# Designing a minibinder against ribosomal RNA large subunit methyltransferase E from Deferribacterales

Target sequence: MYKRKDGYYKKAKHEGFRSRAAYKLSEINNKYRIIKKGDKVLDAGCAPGGWSQAAISIVGDKGLVVGIDILDISPIEAKNFYFIKGNLLDKETLKKSAEICKEYDTVISDAAPNTTGNKLTDHVNSLELVSTVFNFAKEVLKPEGNFLFKLFDGEDREDFIKQLRTSFKKVKIIRPDATRKNSFEIYVVCQGFKK

Starting binder: MAYEFLLKRAFKRLGKRESRKTKKKSKKPSDREILGIESVQRIYKRLSKTPEGREEFYRIAKRATKDNPKAAAYLEKLLGR

Computed backbone of the complex, before any changes:
Amino acid sequence: MYKRKDGYYKKAKHEGFRSRAAYKLSEINNKYRIIKKGDKVLDAGCAPGGWSQAAISIVGDKGLVVGIDILDISPIEAKNFYFIKGNLLDKETLKKSAEICKEYDTVISDAAPNTTGNKLTDHVNSLELVSTVFNFAKEVLKPEGNFLFKLFDGEDREDFIKQLRTSFKKVKIIRPDATRKNSFEIYVVCQGFKK
Amino acid sequence: MAYEFLLKRAFKRLGKRESRKTKKKSKKPSDREILGIESVQRIYKRLSKTPEGREEFYRIAKRATKDNPKAAAYLEKLLGR
Repeated sequence: MYKRKDGYYKKAKHEGFRSRAAYKLSEINNKYRIIKKGDKVLDAGCAPGGWSQAAISIVGDKGLVVGIDILDISPIEAKNFYFIKGNLLDKETLKKSAEICKEYDTVISDAAPNTTGNKLTDHVNSLELVSTVFNFAKEVLKPEGNFLFKLFDGEDREDFIKQLRTSFKKVKIIRPDATRKNSFEIYVVCQGFKK
Repeated sequence: MAYEFLLKRAFKRLGKRESRKTKKKSKKPSDREILGIESVQRIYKRLSKTPEGREEFYRIAKRATKDNPKAAAYLEKLLGR
């Protein structure tokens, strides 16, 4: 019963996930241009860090990326990247974010709960996480700011999209061409925050 | 925090109306109903940490259950009525 205990194996797998996540963000941004050079970006639920790395590359040296997660991340080497270990539900996390940057051009989130294999459960858990991120985004977004998030699709998606449209001028659902055919993950791009 | 959407969906999972008879003899709550109950309880516990949060929860929950007698009955039990 000896488990495969190999820190090298876990590190390689972890870095593989960061690379795929970075590709997804870059592909979405090439099409929708929700992040521009010089922008200030908040990555909500950023662990393991792939979207933060991609955002850093997009915003360039004059931009800023702030990552927030309850989990630690491997170091990201960039002068314009800041990490907050915190819960998005805590007022202290919002205060720390505001000390770094008062308002953001874009909030992104590739966060998702661990899947259970039960589609309804996974959808409900994903939506609760996304709702937390959305509430945080409303506190930190500039007028006309953008919001991008991952969701495990399910029965409450359409009603949630309707809610998003009360806060954003445009809301689009993206089904990635994804390397996984049976994935229920979708991405939602929101543009034009109505502060 | 805006918990209204989540509470609305959670209460909806408890069912839409009281049934005159159960579907099965010793039928326990469905997985859907359990998820709804758990969501309501999580949100209630978070908001109840402050008087302002308790008032916010009450306002939202009354609105979310007004057309759902089963959920309204659950709300009354949760609040100790």

Nothing here was measured in the lab: all structures and binding effects are computational predictions.

## Round 1: L6R and R32E

With L6R in the binder's first helix and R32E in its second, the design is predicted to bind more weakly than the starting sequence, which remains the current lead. Arg6 gains a salt bridge to target Glu128 and a hydrogen bond to Thr132, but gives up leucine's contact with Leu127. At binder position 32, a salt bridge to target Glu155 becomes a pairing of like charges. Either change could be responsible.

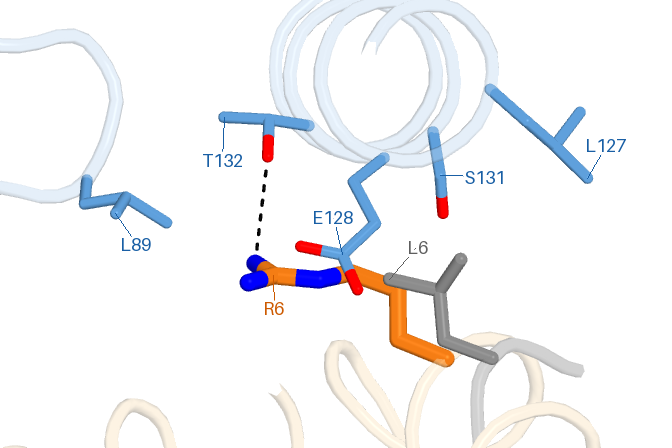
L6R beside target Leu127, Glu128 and Thr132, with the old side chain gray, the new one orange and target residues blue. Throughout, dashed lines are the polar contacts of just the one model drawn; a bond that most other predictions lack is treated as absent in the text.

## Round 2: R9N and S39A

This pair is also predicted to weaken binding. Binder Arg9 forms salt bridges with target Asp156 and Asp159, which the short, neutral asparagine only grazes. In the second helix, Ala39 lacks the hydroxyl that hydrogen-bonds to target Glu128. A new salt bridge from binder Lys12 to Asp159 apparently cannot offset the combined losses.

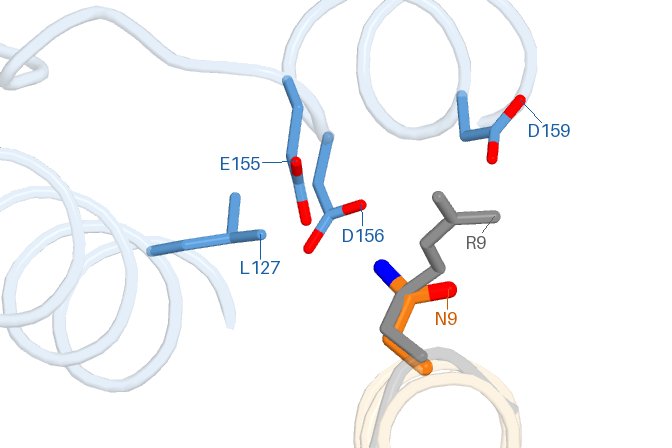
R9N near target Asp156 and Asp159.

## Round 3: M1E and F5L

Predicted binding falls with M1E and F5L together. Binder Phe5, in the first helix, lies against target Leu127, Asp159, Phe160 and Gln163, while the smaller leucine keeps only Phe160 and Gln163. Glu1, at the binder's tip, just brushes target Asn135. The lost packing is a plausible cause, though the changes are not separated.

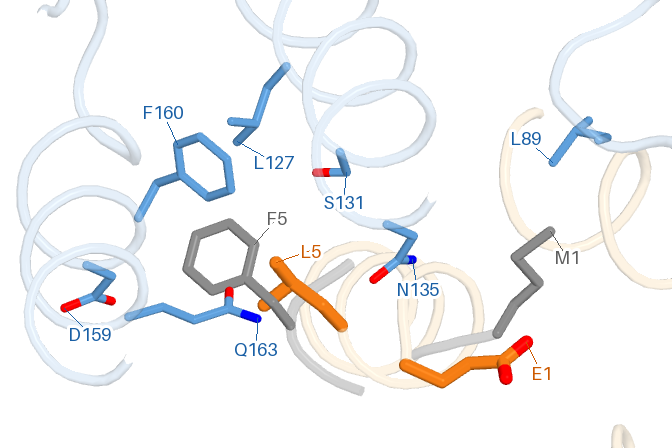
F5L and M1E with target Leu127, Asn135, Phe160 and Gln163.

## Round 4: Y3H

Y3H leaves predicted binding about the same and is not kept. Binder Tyr3, in the first helix, only skims target Leu89, and histidine makes no lasting contact, so there seems little to lose.

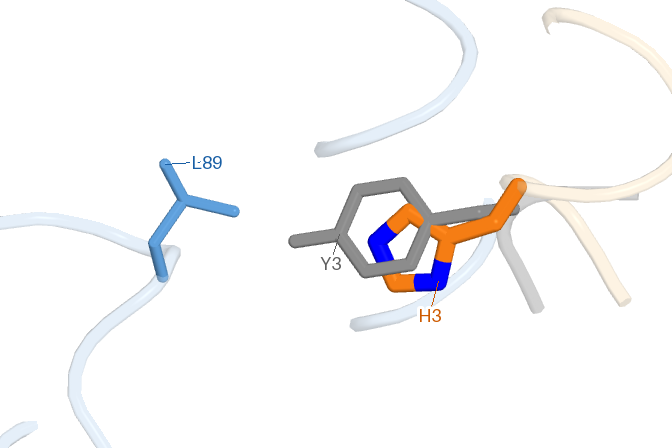
Y3H near target Leu89.

## Round 5: G80K

Predicted binding hardly moves with G80K, and the current lead stands. Neither glycine nor lysine engages the target from this loop at the binder's C-terminus.

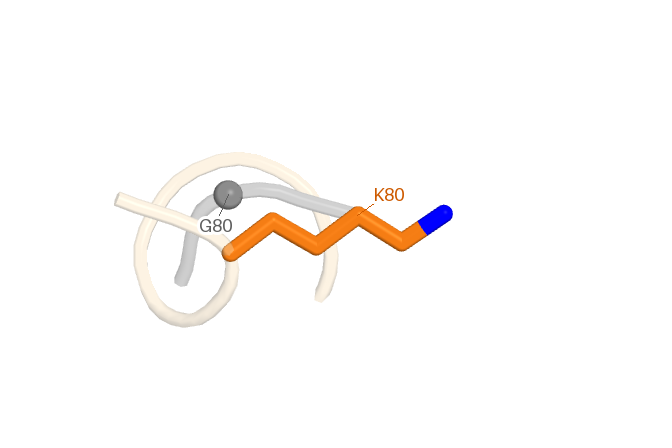
G80K, with no target residue close enough to draw.

## Round 6: R42P

The R42P variant is predicted to bind much more weakly. Binder Arg42 forms a salt bridge with target Glu128. Proline removes that charge and, lacking a backbone NH, may distort the second helix. The variant cannot be placed reliably on the target, so its contacts are unknown.

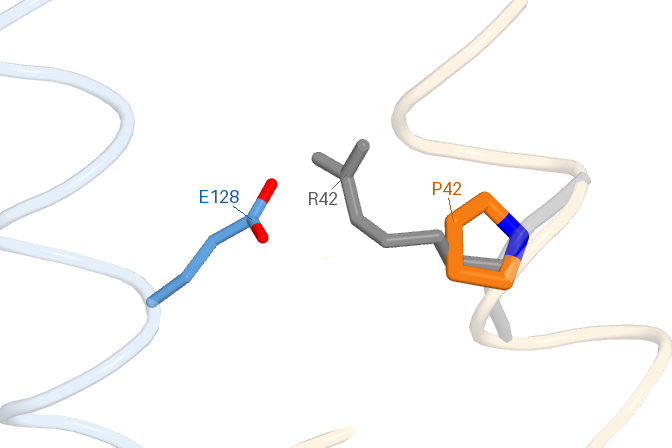
R42P and target Glu128, with the variant laid onto the earlier design's pose.

## Round 7: L35I

With L35I, the design is predicted to bind more tightly and becomes the current lead. Both side chains reach from the binder's second helix to Leu120, Thr121 and Val124 on a target helix. Isoleucine's branching may fit this largely nonpolar patch better, but the unchanged contacts do not explain the gain.

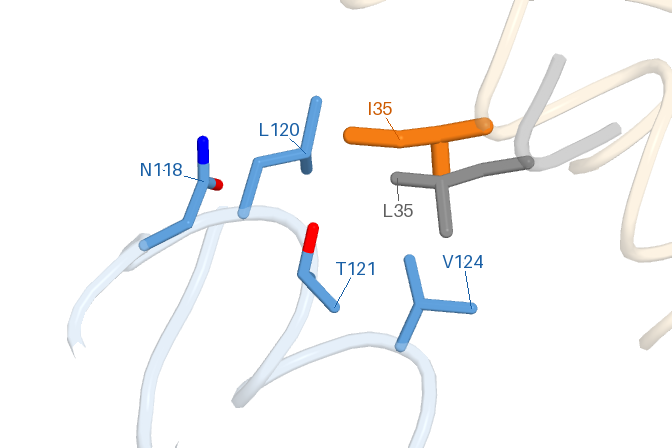
L35I against target Leu120, Thr121 and Val124.

## Round 8: R42P

Applied to the design carrying Ile35, R42P is predicted to bind more weakly than the current lead. This time the complex can be modelled, and binder Pro42 makes no sustained contact with the target. Losing the Glu128 salt bridge and straining the helix both remain possible causes.

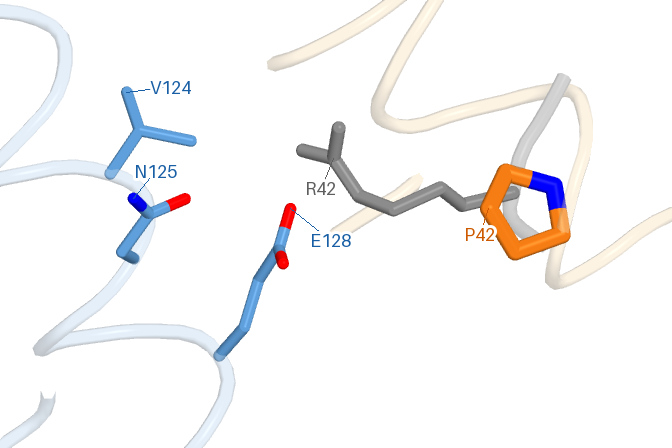
R42P near target Val124, Asn125 and Glu128.

## Round 9: F5K

F5K brings a large drop in predicted binding. Lysine loses the ring's contacts with target Leu127 and Phe160 and only brushes Asp159 and Gln163. Binder Arg9 also trades its Asp156 salt bridge for contacts with Leu127 and Gln163. Even with an aspartate nearby, a flexible, charged side chain seems a poor substitute for the ring.

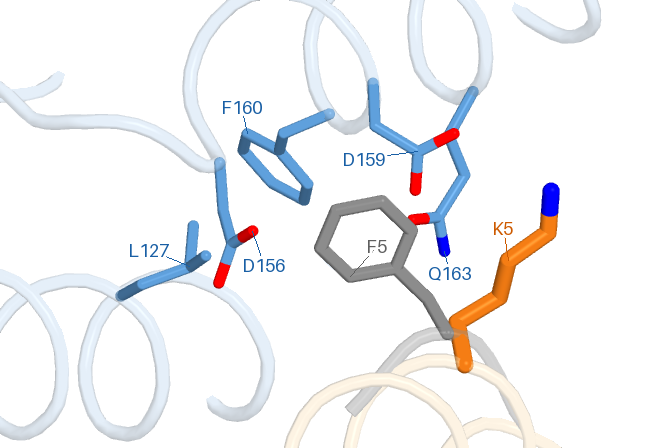
F5K among target Leu127, Asp159, Phe160 and Gln163.

## Round 10: I35A

Trimming the side chain with I35A gives weaker predicted binding. Alanine still touches target Leu120 but no longer reaches Thr121 or Val124, and binder Arg32 loses its own contact with Leu120. The patch appears to need a larger hydrophobic group, and Ile35 stays.

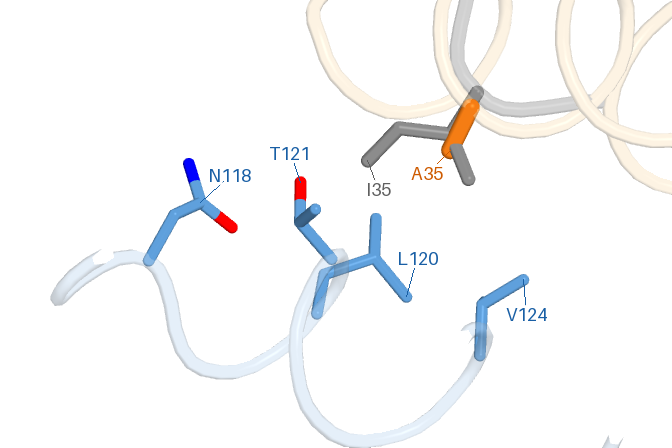
I35A facing target Leu120, Thr121 and Val124.

## Round 11: A2L and R42L

Together, A2L and R42L are predicted to make binding much weaker. In the current lead, Ala2 in the N-terminal loop rests against target Ser131, and Arg42 pairs with target Glu128. Leucine cannot form that salt bridge, but no dependable binding arrangement emerges for the variant, so neither change can be singled out.

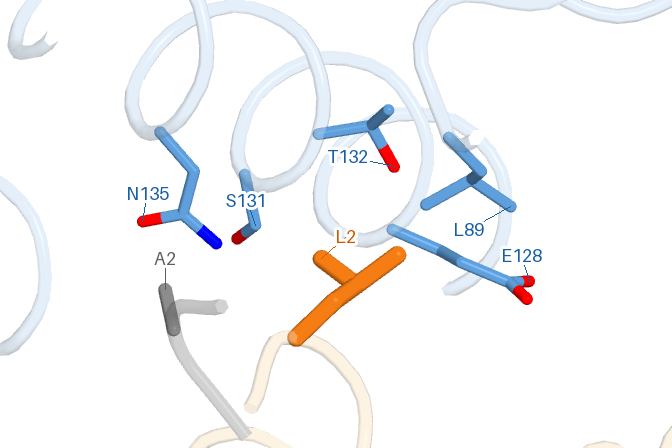
A2L near target Ser131, Thr132 and Asn135.

## Round 12: F5Y

The F5Y design is predicted to bind far more weakly. Tyrosine keeps all of phenylalanine's partners and adds hydrogen bonds to the target backbone at Asp156 and Phe160, so the contacts do not account for the drop. The hydroxyl may crowd the site or be costly to remove from water.

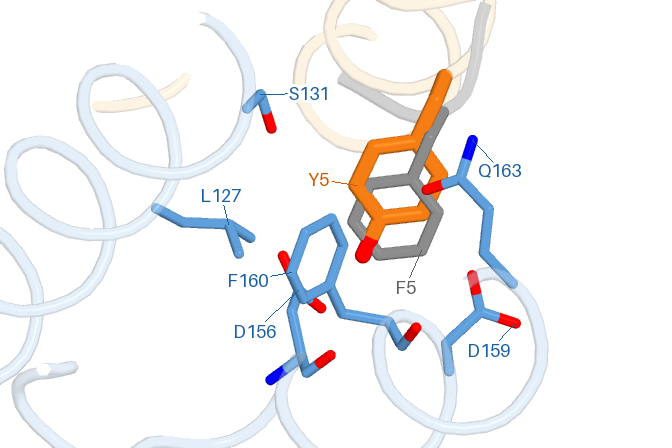
F5Y with target Leu127, Asp156 and Phe160.

## Round 13: L6I

L6I makes no real difference to predicted binding, so Leu6 stays. Isoleucine meets the same target residues, Leu127, Glu128 and Ser131, and binder Ala2 picks up a contact with Asn135. Either hydrophobic shape seems to serve.

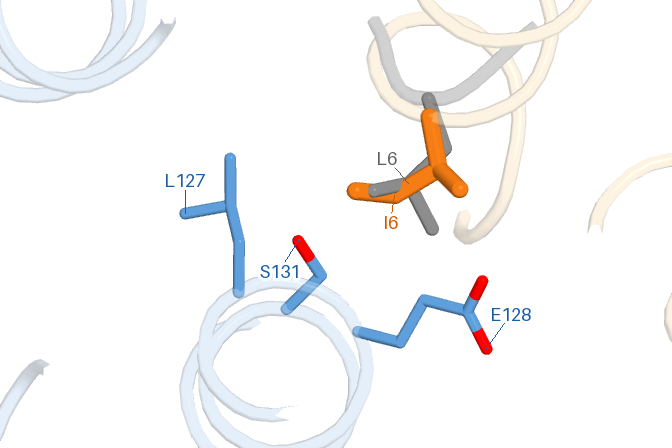
L6I against target Leu127, Glu128 and Ser131.

## Round 14: Y3A and R13K

With Y3A and R13K, the design is predicted to bind about as well as the current lead, and neither is kept. Ala3 drops a marginal contact with target Leu89. Lys13, further along the first helix, preserves arginine's salt bridges to target Glu155 and Asp156, suggesting that either positive residue will do.

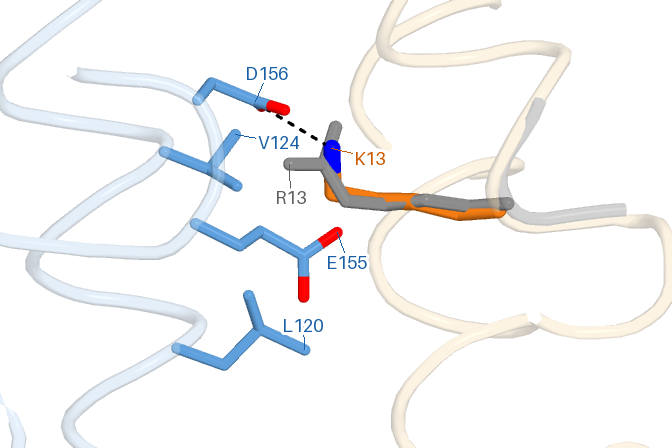
R13K beside target Glu155 and Asp156.

## Round 15: A2L and R9K

Combining A2L with R9K gives tighter predicted binding, and both are carried forward. Binder Leu2 keeps the contact with target Ser131 and extends to Asn135. Lys9 retains the salt bridges to target Asp156 and Asp159 and now also nestles against Asp159. Either added contact could contribute. Since Leu2 is tolerated here, R42L becomes the likelier cause of the loss in round 11.

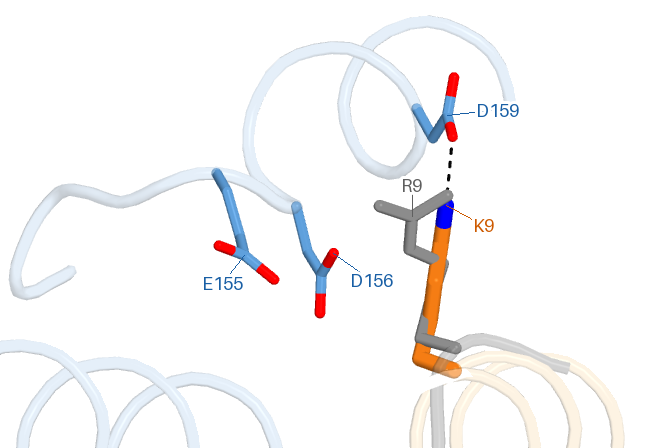
R9K with target Asp156 and Asp159.

## Round 16: F5W

Enlarging the ring with F5W is predicted to weaken binding. Tryptophan touches the same target residues as phenylalanine, while binder Leu2 loses its contact with target Asn135. The extra bulk may nudge the binder's N-terminal end out of place.

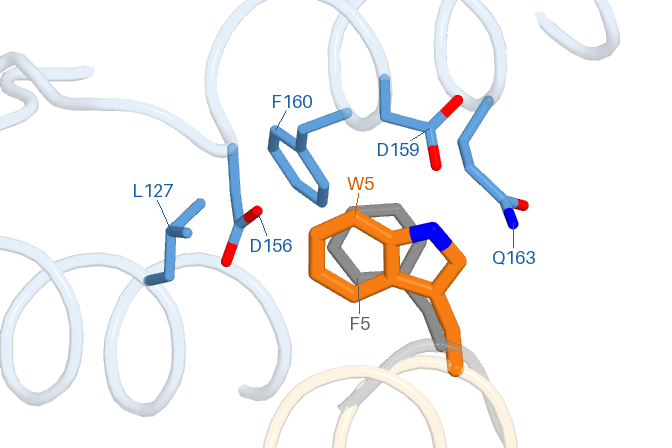
F5W among target Leu127, Asp159, Phe160 and Gln163.

## Round 17: F5I

Much weaker binding is predicted for F5I. Isoleucine touches only target Gln163, leaving Leu127, Asp159 and Phe160 behind. Hydrophobicity alone seems insufficient without the reach and flat shape of the ring.

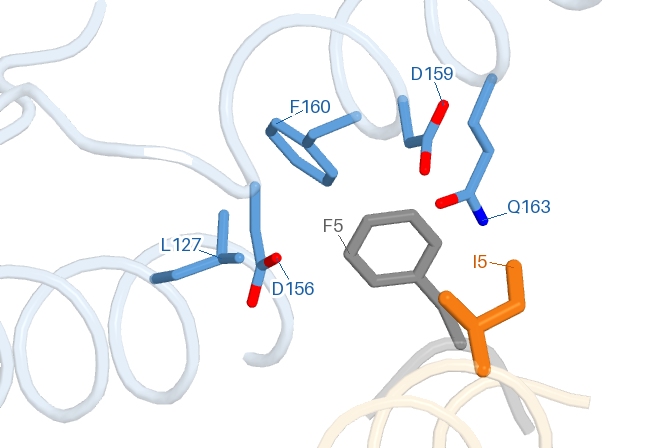
F5I near target Leu127, Phe160 and Gln163.

## Round 18: L2N

Predicted binding is essentially unchanged by L2N, and Leu2 is retained. Asparagine loses the contact with target Ser131 and only grazes Asn135, so this loop's packing appears dispensable. That points toward Lys9 as the main source of the round 15 gain, although R9K is never tested alone.

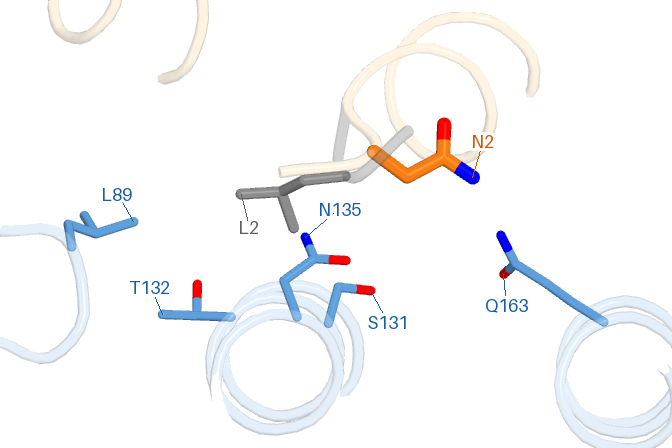
L2N near target Ser131 and Asn135.

## The final design

The best design overall comes from round 15. It carries A2L, R9K and L35I, is predicted to bind far more tightly than the starting binder, and has a confidently modelled interface.

Final sequence: MLYEFLLKKAFKRLGKRESRKTKKKSKKPSDREIIGIESVQRIYKRLSKTPEGREEFYRIAKRATKDNPKAAAYLEKLLGR

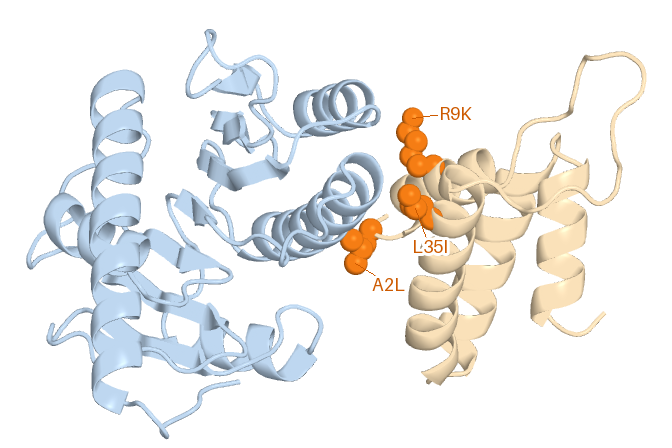
The final complex, with the target pale blue, the binder pale orange and side chains that differ from the start as orange spheres.

## What this target wants from a binder

The predictions favor hydrophobic contacts from both binder helices, flanked by positive charges. Position 5 is the most thoroughly tested and favors phenylalanine against target Leu127 and Phe160. Lysine, isoleucine, tyrosine and tryptophan all lower predicted binding, as does leucine alongside M1E. Position 35 prefers isoleucine to leucine or alanine against target Leu120, Thr121 and Val124, while position 6 accepts leucine or isoleucine.

For the target's acidic cluster of Glu155, Asp156 and Asp159, the models favor positive residues: lysine at binder position 9, arginine or lysine at 13, and arginine at 32. That evidence comes from paired changes, as does the case for keeping Ser39. Arg42 is worth preserving opposite target Glu128, since every variant replacing it is predicted to bind more weakly.

Binder positions 2, 3 and 80 tolerate the single changes tried. The predictions argue against proline at 42, shrinking the side chain at 35 and replacing Phe5, even with a residue that adds hydrogen bonds. More tentatively, they discourage neutral or negative residues facing the acidic cluster.